# Fitting a nanobody to a strand edge and its neighbouring helices

An exposed strand edge needs hydrogen-bond partners, while the greasy helical surface beside it needs cover from water, and charged side chains border both. This site on a DUF1870 family protein from Mobiluncus mulieris asks a binder, here a nanobody, to handle all of that at once.

Target sequence: MTGAEFRLKRRTLGLSIEEFAERLKVNLRTVRRWENGEWEIPPNAIAFLDNLWQKNIEKANIVLDRLDSIATEQGKDPETVVLHTYRTRKGHYEADPGQTWSEHTSAIGIIAIALELYGYPFTVEYVENPELTREDEGEHPCGN

Starting nanobody: EVQLVESGGGLVQAGGSLRLSCVASGITDPLELMAWYRQPPGNERDWVATIYGGVTIYADSVKGRFTVSRDNAKNTLYLQMNSLEPEDTATYYCWDYNRKIWGQGTLVTVSS

Co-folded model of the target and the binder:
């Protein structure tokens, strides 16, 4: 795997260098050197990235497989597919602290492209929690 | 050991609302690919909605009236049912595609 390919996959998955380095437990400068081609990428770093990449492909395939199965059950393609994103970083973090906001948004984007390729119409909606997304009652809390 | 338990069913007048819950117990991994089904009296079990990874898919008959959500921290799947009609009368089941298990069902009766 080239440094260019490594960088492309990381960015497509919505992971910053900092977030990726933290999960792999290495310095962010180490990741920069891999991506710039200055250092050889170790096999464990390649395997970690490829695992995340394959999980996103699998998610898109599972959605498409379910739509195909539902179409068989209903005798027609489903017309009501809703993709959920979060309006704020705080809203996402409170719902799913194990994934970053950008990572979630990127995963939804990959699914959206797959739906478009297979001709499945969809809408995109924000996940709303009235207590967490009420912006008219005061200042929005910063951080966690 | 893994069990799904639905609750929140009951009698409601047409135009009313109910919120169903499906609580998973005995699991170590989060809920992933889940669905709601319903079985009207004397009929086959019909698909209502599927949820996976920030994607929801609805049957046309419930479009705009029903909303599925999930709380992974509580291992709970929800079905918010609004603008209920007598045709929505059924036993509602949750389904885990990965574990291939059904809940016990919760009865919803919508009176005219």
């Amino acid at each position: 795997m080239t440094g260019a390919e490594f960088r492309l996959k990381r960015r497509t998955l919505g992971l910053s260098i900092e977030e990726f380095a933290e999960r792999l437990k290495v310095n962010l400068r180490t990741v920069r050197r891999w991506e710039n081609g200055e250092w050889e990428i170790p096999p464990n770093a390649i395997a970690f990235l490829d695992n995340l990449w394959q999980k996103n492909i699998e998610k898109a395939n599972i959605v498409l497989d379910r739509l195909d199965s539902i179409a068989t059950e209903q005798g027609k393609d489903p017309e009501t597919v809703v993709l959920h994103t979060y309006r704020t970083r705080k809203g996402h973090y409170e719902a799913d602290p194990g994934q970053t906001w950008s990572e979630h948004t990127s995963a939804i984007g990959i699914i959206a492209i797959a739906l478009e390729l297979y001709g499945y119409p969809f809408t995109v909606e924000y996940v709303e929690n009235p207590e967490l997304t009420r912006e008219d009652e005061g200042e929005h809390p910063c951080g966690n | 050991e893994v069990q799904l338990v639905e609750s929140g069913g009951g009698l409601v007048q047409a135009g009313g609302s109910l919120r169903l819950s499906c609580v998973a117990s005995g699991i170590t991994d989060p809920l992933e690919l889940m669905a709601w089904y319903r079985q009207p009296p004397g009929n086959e079990r019909d698909w209502v909605a599927t949820i996976y990874g920030g994607v929801t898919i609805y049957a046309d008959s419930v479009k705009g009236r029903f909303t599925v959500s999930r709380d992974n921290a509580k291992n709970t799947l929800y079905l918010q049912m609004n603008s209920l009609e007598p045709e929505d009368t059924a036993t509602y089941y949750c389904w885990d595609y990965n574990r291939k298990i059904w809940g016990q069902g919760t009865l919803v009766t919508v009176s005219s």

Numbering is sequential along each chain and follows no antibody scheme. Nothing here is measured in a lab: both the structures and the outcomes are computed predictions.

At the start, the binder's CDR2 loop pairs with the strand, joining the backbones of G54, T56 and Y58 to target H84, V82 and T80. Binder Y52, V55 and I57 face the helices. Each trial makes several replacements together and is compared with the running best.

## CDR2 between strand and helix

Should Y52V with V55Y be considered a gain-of-binding variant?

No, it is predicted to lose a great deal of binding. Binder Y52 lies against target K59, I62 and V63, and binder V55 nestles among target V63, L83 and I111. The variant cannot be placed reliably. Exchanging the large and small side chains may leave a gap at one position and crowd the other.

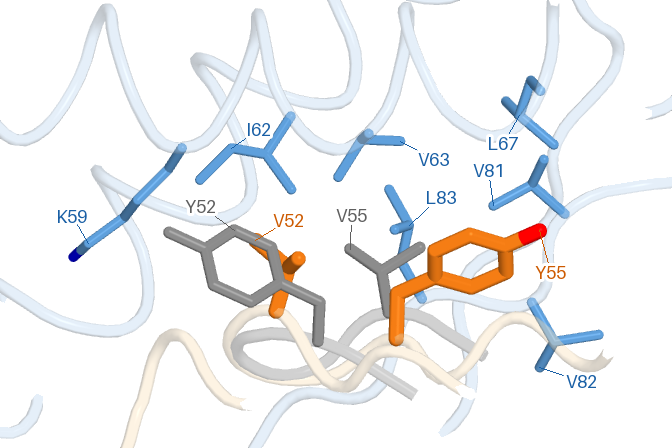
Y52V and V55Y near target K59, I62, V63 and L83, with old side chains gray, new ones orange and target residues blue. In every panel, a dashed line is a polar contact in that particular model; some don't hold up in repeat predictions, and the text doesn't count them.

Do G54Q and Y58R make this nanobody a better binder?

Yes, the prediction says they do. Binder Q54 keeps glycine's backbone bond and adds a side chain that rests on target H84, Y86 and H104 and hydrogen-bonds to Y86. Binder R58 loses the backbone bond to target T80 and only grazes V82, while binder Y37 gains a hydrogen bond to target E73. The added reach at position 54 plausibly outweighs the loss at 58. Both replacements carry forward.

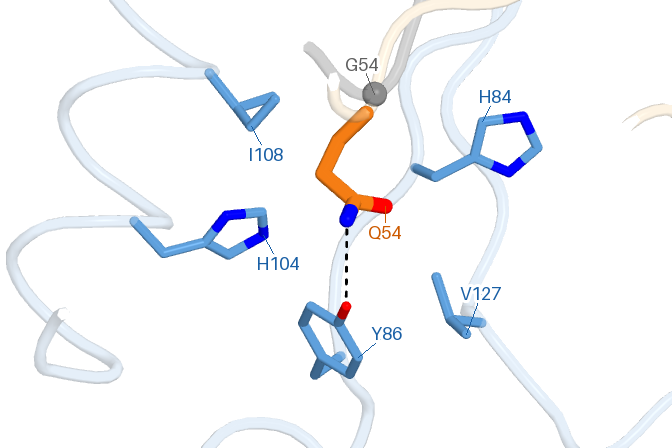
G54Q beside target H84, Y86 and H104.

Are L33P and Y52F likely to make the binder stickier toward the target?

No, it is expected to be much less sticky. In CDR1, binder L33 brushes target I62 and R66, whereas proline makes no lasting contact. Binder F52 still meets target I62 and V63 but leaves K59. The nanobody shifts, and its Y37 loses the bond to target E73. Either proline's constrained backbone or the missing tyrosine hydroxyl could be responsible.

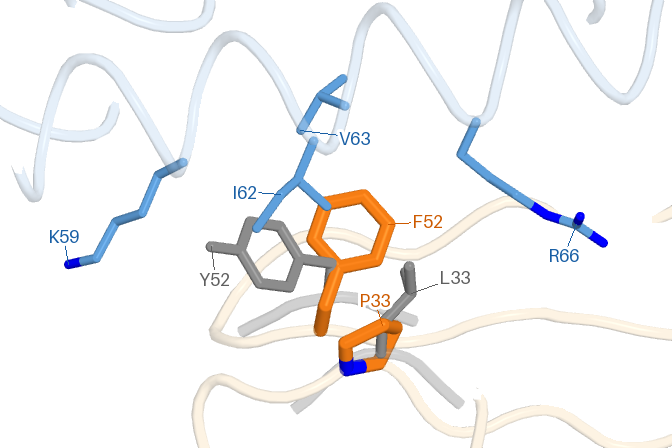
L33P and Y52F opposite target K59, I62, V63 and R66.

Should L33I, T56K and A59D together count as a gain-of-binding variant?

No, the computed loss of binding is large. Binder T56 pairs with the backbone of target V82 and both touches and hydrogen-bonds to H84, while binder L33 makes little contact and A59 none that persists. No dependable binding arrangement emerges for the variant. A long, charged lysine may fit poorly in threonine's place, though the other replacements could matter too.

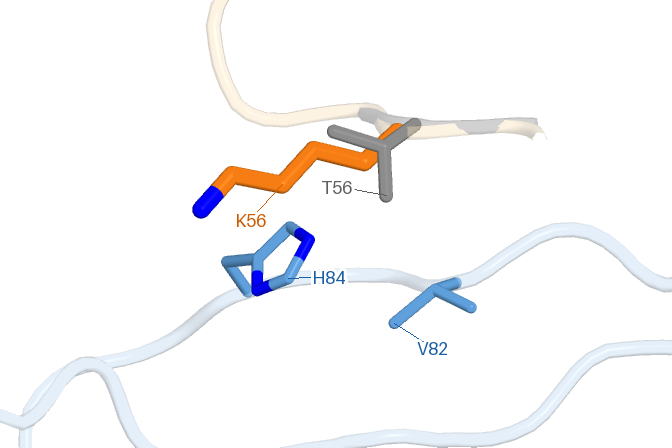
T56K near target V82 and H84, with the variant laid onto the earlier design's pose.

## The helix face and the strand beside it

Do Y52L and Y97R make a better binder?

No, a far worse one is predicted. Binder Y52 covers target K59, I62 and V63, and Y97 in CDR3 leans on target R66. The variant's position is uncertain, so its contacts are unknown. Leucine lacks the flat ring, and arginine at 97 may be repelled by the target's arginine.

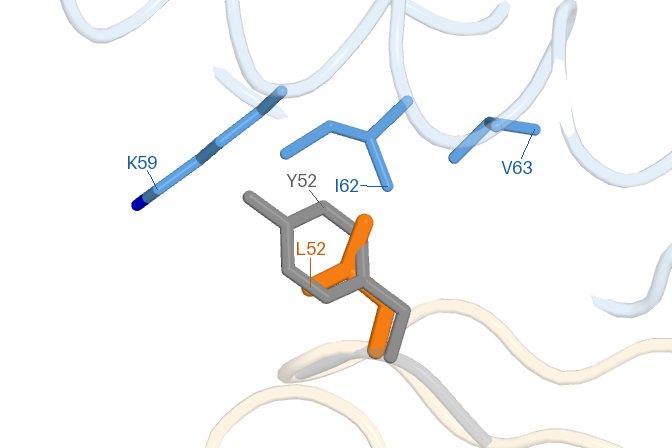
Y52L beside target K59, I62 and V63.

Are Y52H, V55E and A59L likely to make the binder stickier?

No, it is modelled as far less sticky. Binder Y52 and V55 both lie on target V63, V55 also meets target L83, and binder A59 has no regular partner. The variant finds no convincing placement. Burying a charged glutamate among hydrocarbon side chains is one likely cost.

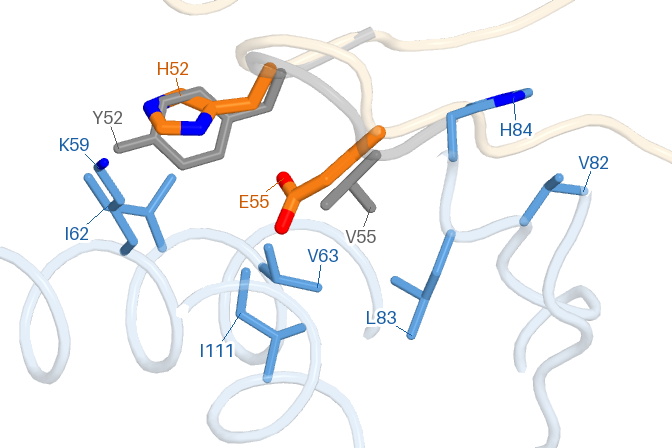
Y52H and V55E near target I62, V63, L83 and I111, overlaid on the earlier design's pose.

Should L33E with Q54N be considered a gain-of-binding variant?

Yes, it is predicted to gain binding. Where leucine only skims target R66, binder E33 settles against it and forms a salt bridge. The shorter amide of binder N54 preserves the hydrogen bond to target Y86, though it no longer packs against that residue. Binder I57 picks up target P78, and binder Y37 loses its bond to target E73. The charge pair is an appealing explanation, but it is not tested alone. Both replacements join the running best.

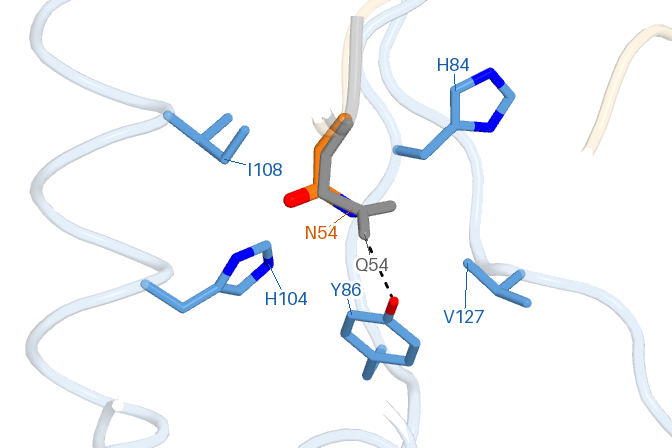
Q54N among target H84, Y86 and H104.

Do Y52W and Y97F make this a better binder?

No, a much worse one by prediction. The binder's tyrosines lie along the target helix, Y52 on K59, I62 and V63, and Y97 on R66. Both replacements are aromatic, yet no trustworthy complex results. Tryptophan's bulk or the loss of either hydroxyl may matter.

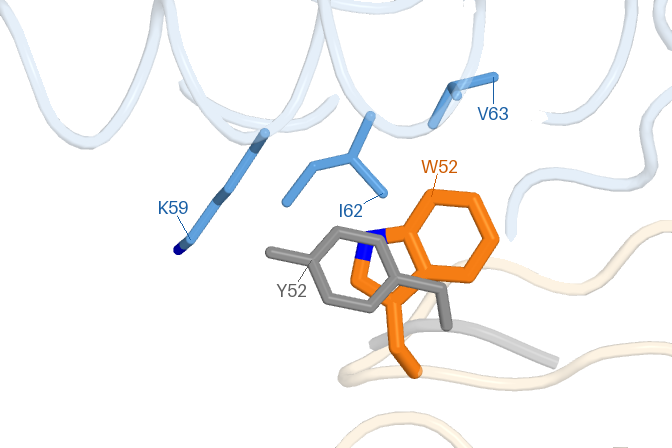
Y52W next to target K59, I62 and V63.

Are Y52K and T56I likely to make the nanobody stickier toward the target?

No, it is expected to be far less sticky. Of tyrosine's partners on the target, binder K52 retains only I62. Binder I56 keeps the backbone pairing with target V82 and still touches H84, but has no hydroxyl to hydrogen-bond with it. Thinner helix coverage and the missing bond may both contribute.

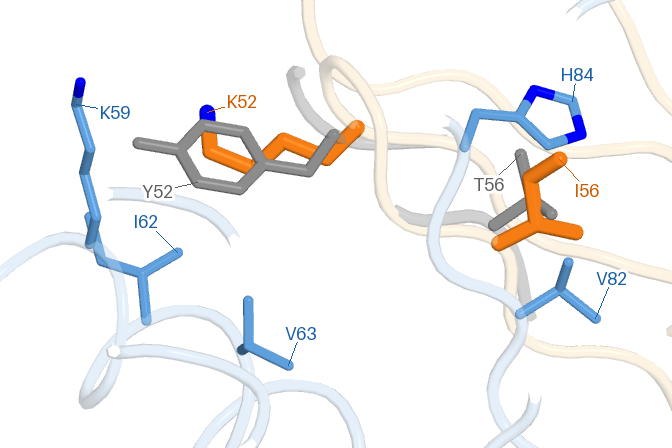
Y52K and T56I with target K59, I62, V63, V82 and H84.

## Around target H84 and the adjoining hydrophobic patch

Is N54L with T56H a gain-of-binding variant?

No, it loses binding in the prediction. Binder L54 adds packing against target Y86 and I108 but gives up asparagine's hydrogen bond to Y86. Binder H56 makes the same kinds of contact as threonine with target V82 and H84. Extra greasy contact may not repay the lost polar bond, although histidine could carry a cost of its own.

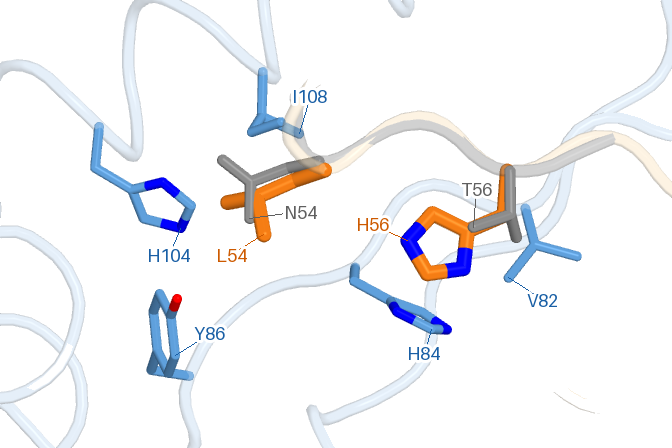
N54L and T56H beside target V82, H84, Y86 and I108.

Do Y52K and T56N make the nanobody a better binder?

No, the computed result is a far worse one. Binder N56 preserves threonine's bonds to target V82 and H84, while binder K52 again holds target I62 and loses K59 and V63. The nanobody moves, and its Y37 now touches and hydrogen-bonds to target E73. Since the H84 bond survives this time, suspicion falls on Y52K.

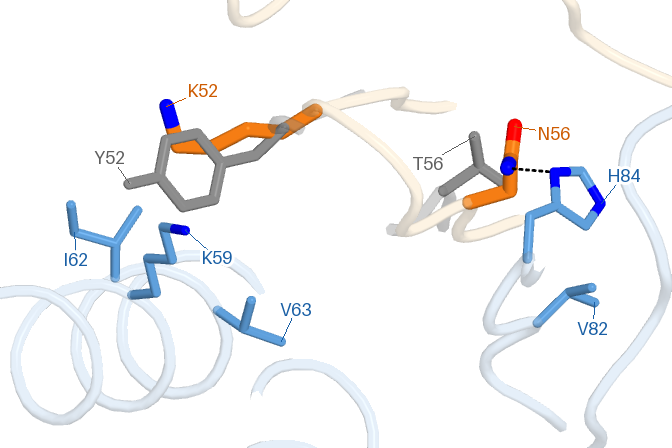
Y52K and T56N near target I62, V63, V82 and H84.

Are E33R and V55I likely to make the binder stickier?

No, it is predicted to be much less sticky. Binder E33 pairs with target R66, and binder V55 fits against target V63, L83 and I111. The variant has no reliable placement. Reversing the charge probably turns attraction into repulsion, and isoleucine may also overfill valine's space.

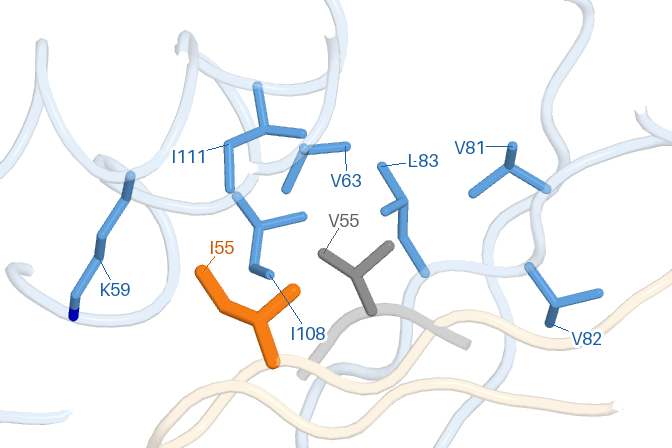
V55I among target V63, L83 and I111.

Should N54R, T56S and Y97W together be considered a gain-of-binding variant?

No, a large loss of binding is predicted. Binder R54 keeps the hydrogen bond to target Y86 and adds a salt bridge to target D96. Binder S56 retains threonine's hydrogen bonds but not its packing against target H84. Binder W97 still meets target R66, while binder T50 loses contact with it. These modest losses do not readily explain so large a drop.

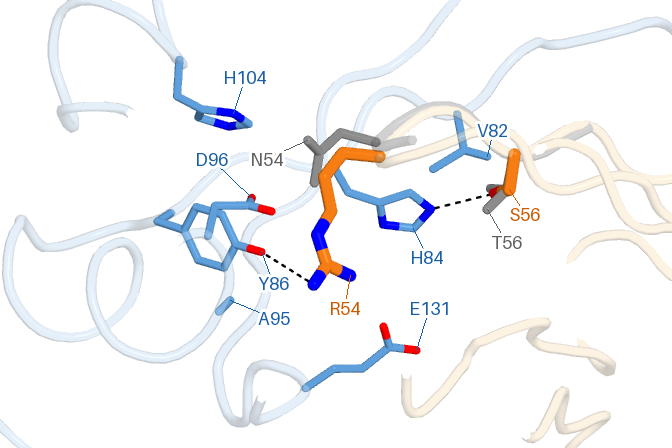
N54R and T56S near target V82, H84, Y86 and D96.

## The two ends of the paired strand

Do N54Y, R58Y and A59N make this a better binder?

Yes, they are predicted to. Binder Y54 keeps the hydrogen bond to target Y86 and spreads its ring over H84, Y86, H104 and I108. Binder R58 already bonds to the backbone of target T80 in the running best, and the restored tyrosine keeps that pairing while adding packing against T80 and V82.

Where alanine only brushes target T80, binder N59 hydrogen-bonds to target Q74. Binder D46 also bonds to Q74, and binder Y37 engages target E73. The benefit may be shared across these contacts, and all three replacements carry forward.

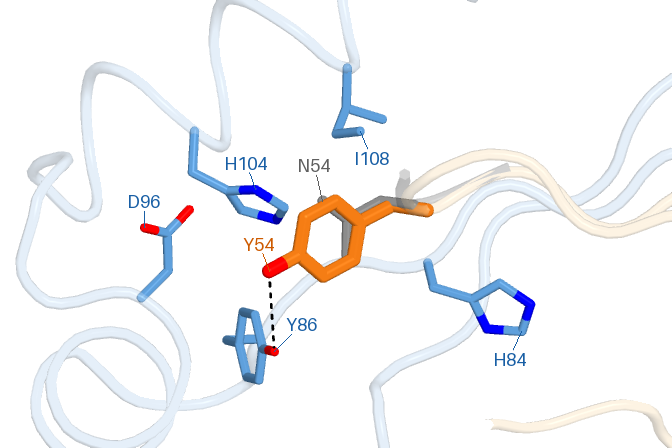
N54Y beside target H84, Y86, H104 and I108.

Are E33F, Y54M and V55P likely to make the binder stickier?

No, it is expected to be far less sticky. The variant cannot be positioned with confidence, but chemistry suggests several costs. Phenylalanine cannot form the salt bridge to target R66, and methionine lacks tyrosine's hydroxyl for target Y86. Proline, replacing the valine that meets target V63, L83 and I111, may distort the paired backbone.

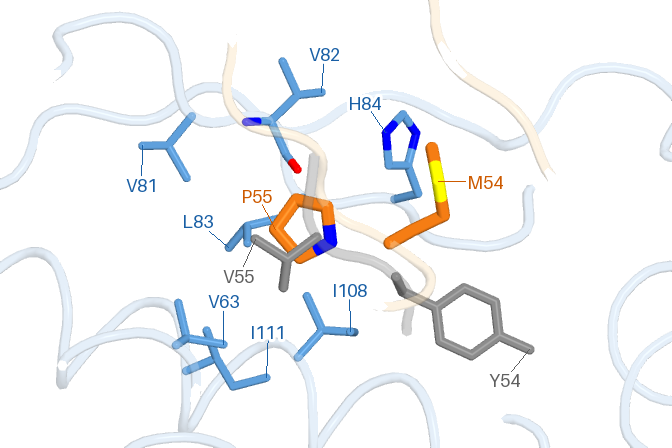
Y54M and V55P near target V63, L83, H84 and I111, superimposed on the earlier design's pose.

Should Y54F, Y58F and Y97F together count as a gain-of-binding variant?

No, predicted binding falls sharply. Each replacement removes just a hydroxyl. Binder F54 loses its bond and packing with target Y86 and reaches I111, while binder F58 and F97 keep the tyrosines' contacts. Binder Y37 and D46 let go of target E73 and Q74, though binder D60 gains a bond to target T80. The lost polar contacts probably matter, but no single hydroxyl can be blamed.

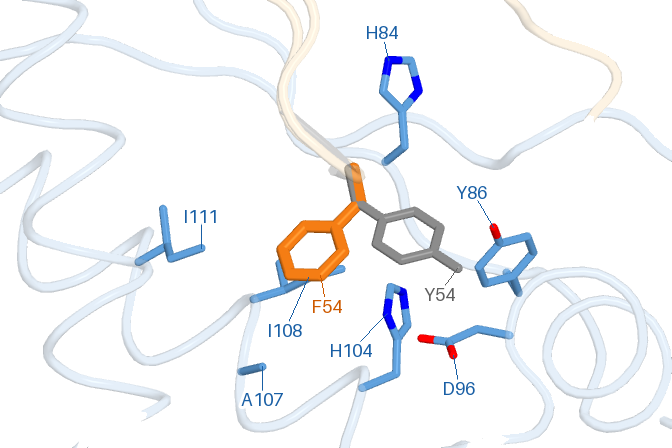
Y54F among target H84, Y86, H104, I108 and I111.

## The whole interface

The best design overall carries L33E, G54Y and A59N relative to the start. It is predicted to bind far better than the starting nanobody, and its interface is modelled with confidence.

Final sequence: EVQLVESGGGLVQAGGSLRLSCVASGITDPLEEMAWYRQPPGNERDWVATIYGYVTIYNDSVKGRFTVSRDNAKNTLYLQMNSLEPEDTATYYCWDYNRKIWGQGTLVTVSS

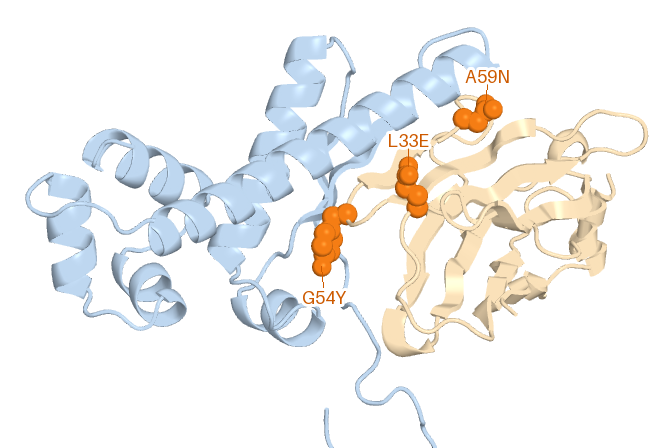
The final complex, with the target pale blue, the binder pale orange and side chains that differ from the start as orange spheres.

What does this target want from a binder?

The predictions favor a CDR2 whose backbone pairs with target H84, V82 and T80 through binder positions 54, 56 and 58. Side-chain preferences are inferences, because no replacement is tested alone. Along the strand, the favored design has threonine at 56, tyrosine at 58, and at 54 a side chain that both packs and hydrogen-bonds to target Y86. Glutamine, asparagine and tyrosine all make that bond in improved designs, although the arginine variant shows that it is no guarantee.

Against the helices, the predictions favor keeping binder Y52 and a compact, nonpolar V55, supported by I57 and W47, which are never varied. Target R66 is suited by an acid at binder position 33, with binder Y97 alongside. At the polar rim, binder Y37 meets target E73, binder D46 and N59 meet target Q74, and binder D60 meets target K76.

The predictions disfavor every tested variant that replaces binder Y52, V55, T56 or Y97, even conservatively. They also argue against positive charge facing target R66, proline at binder position 33 or 55, and trading the hydrogen bond at position 54 for purely greasy contact.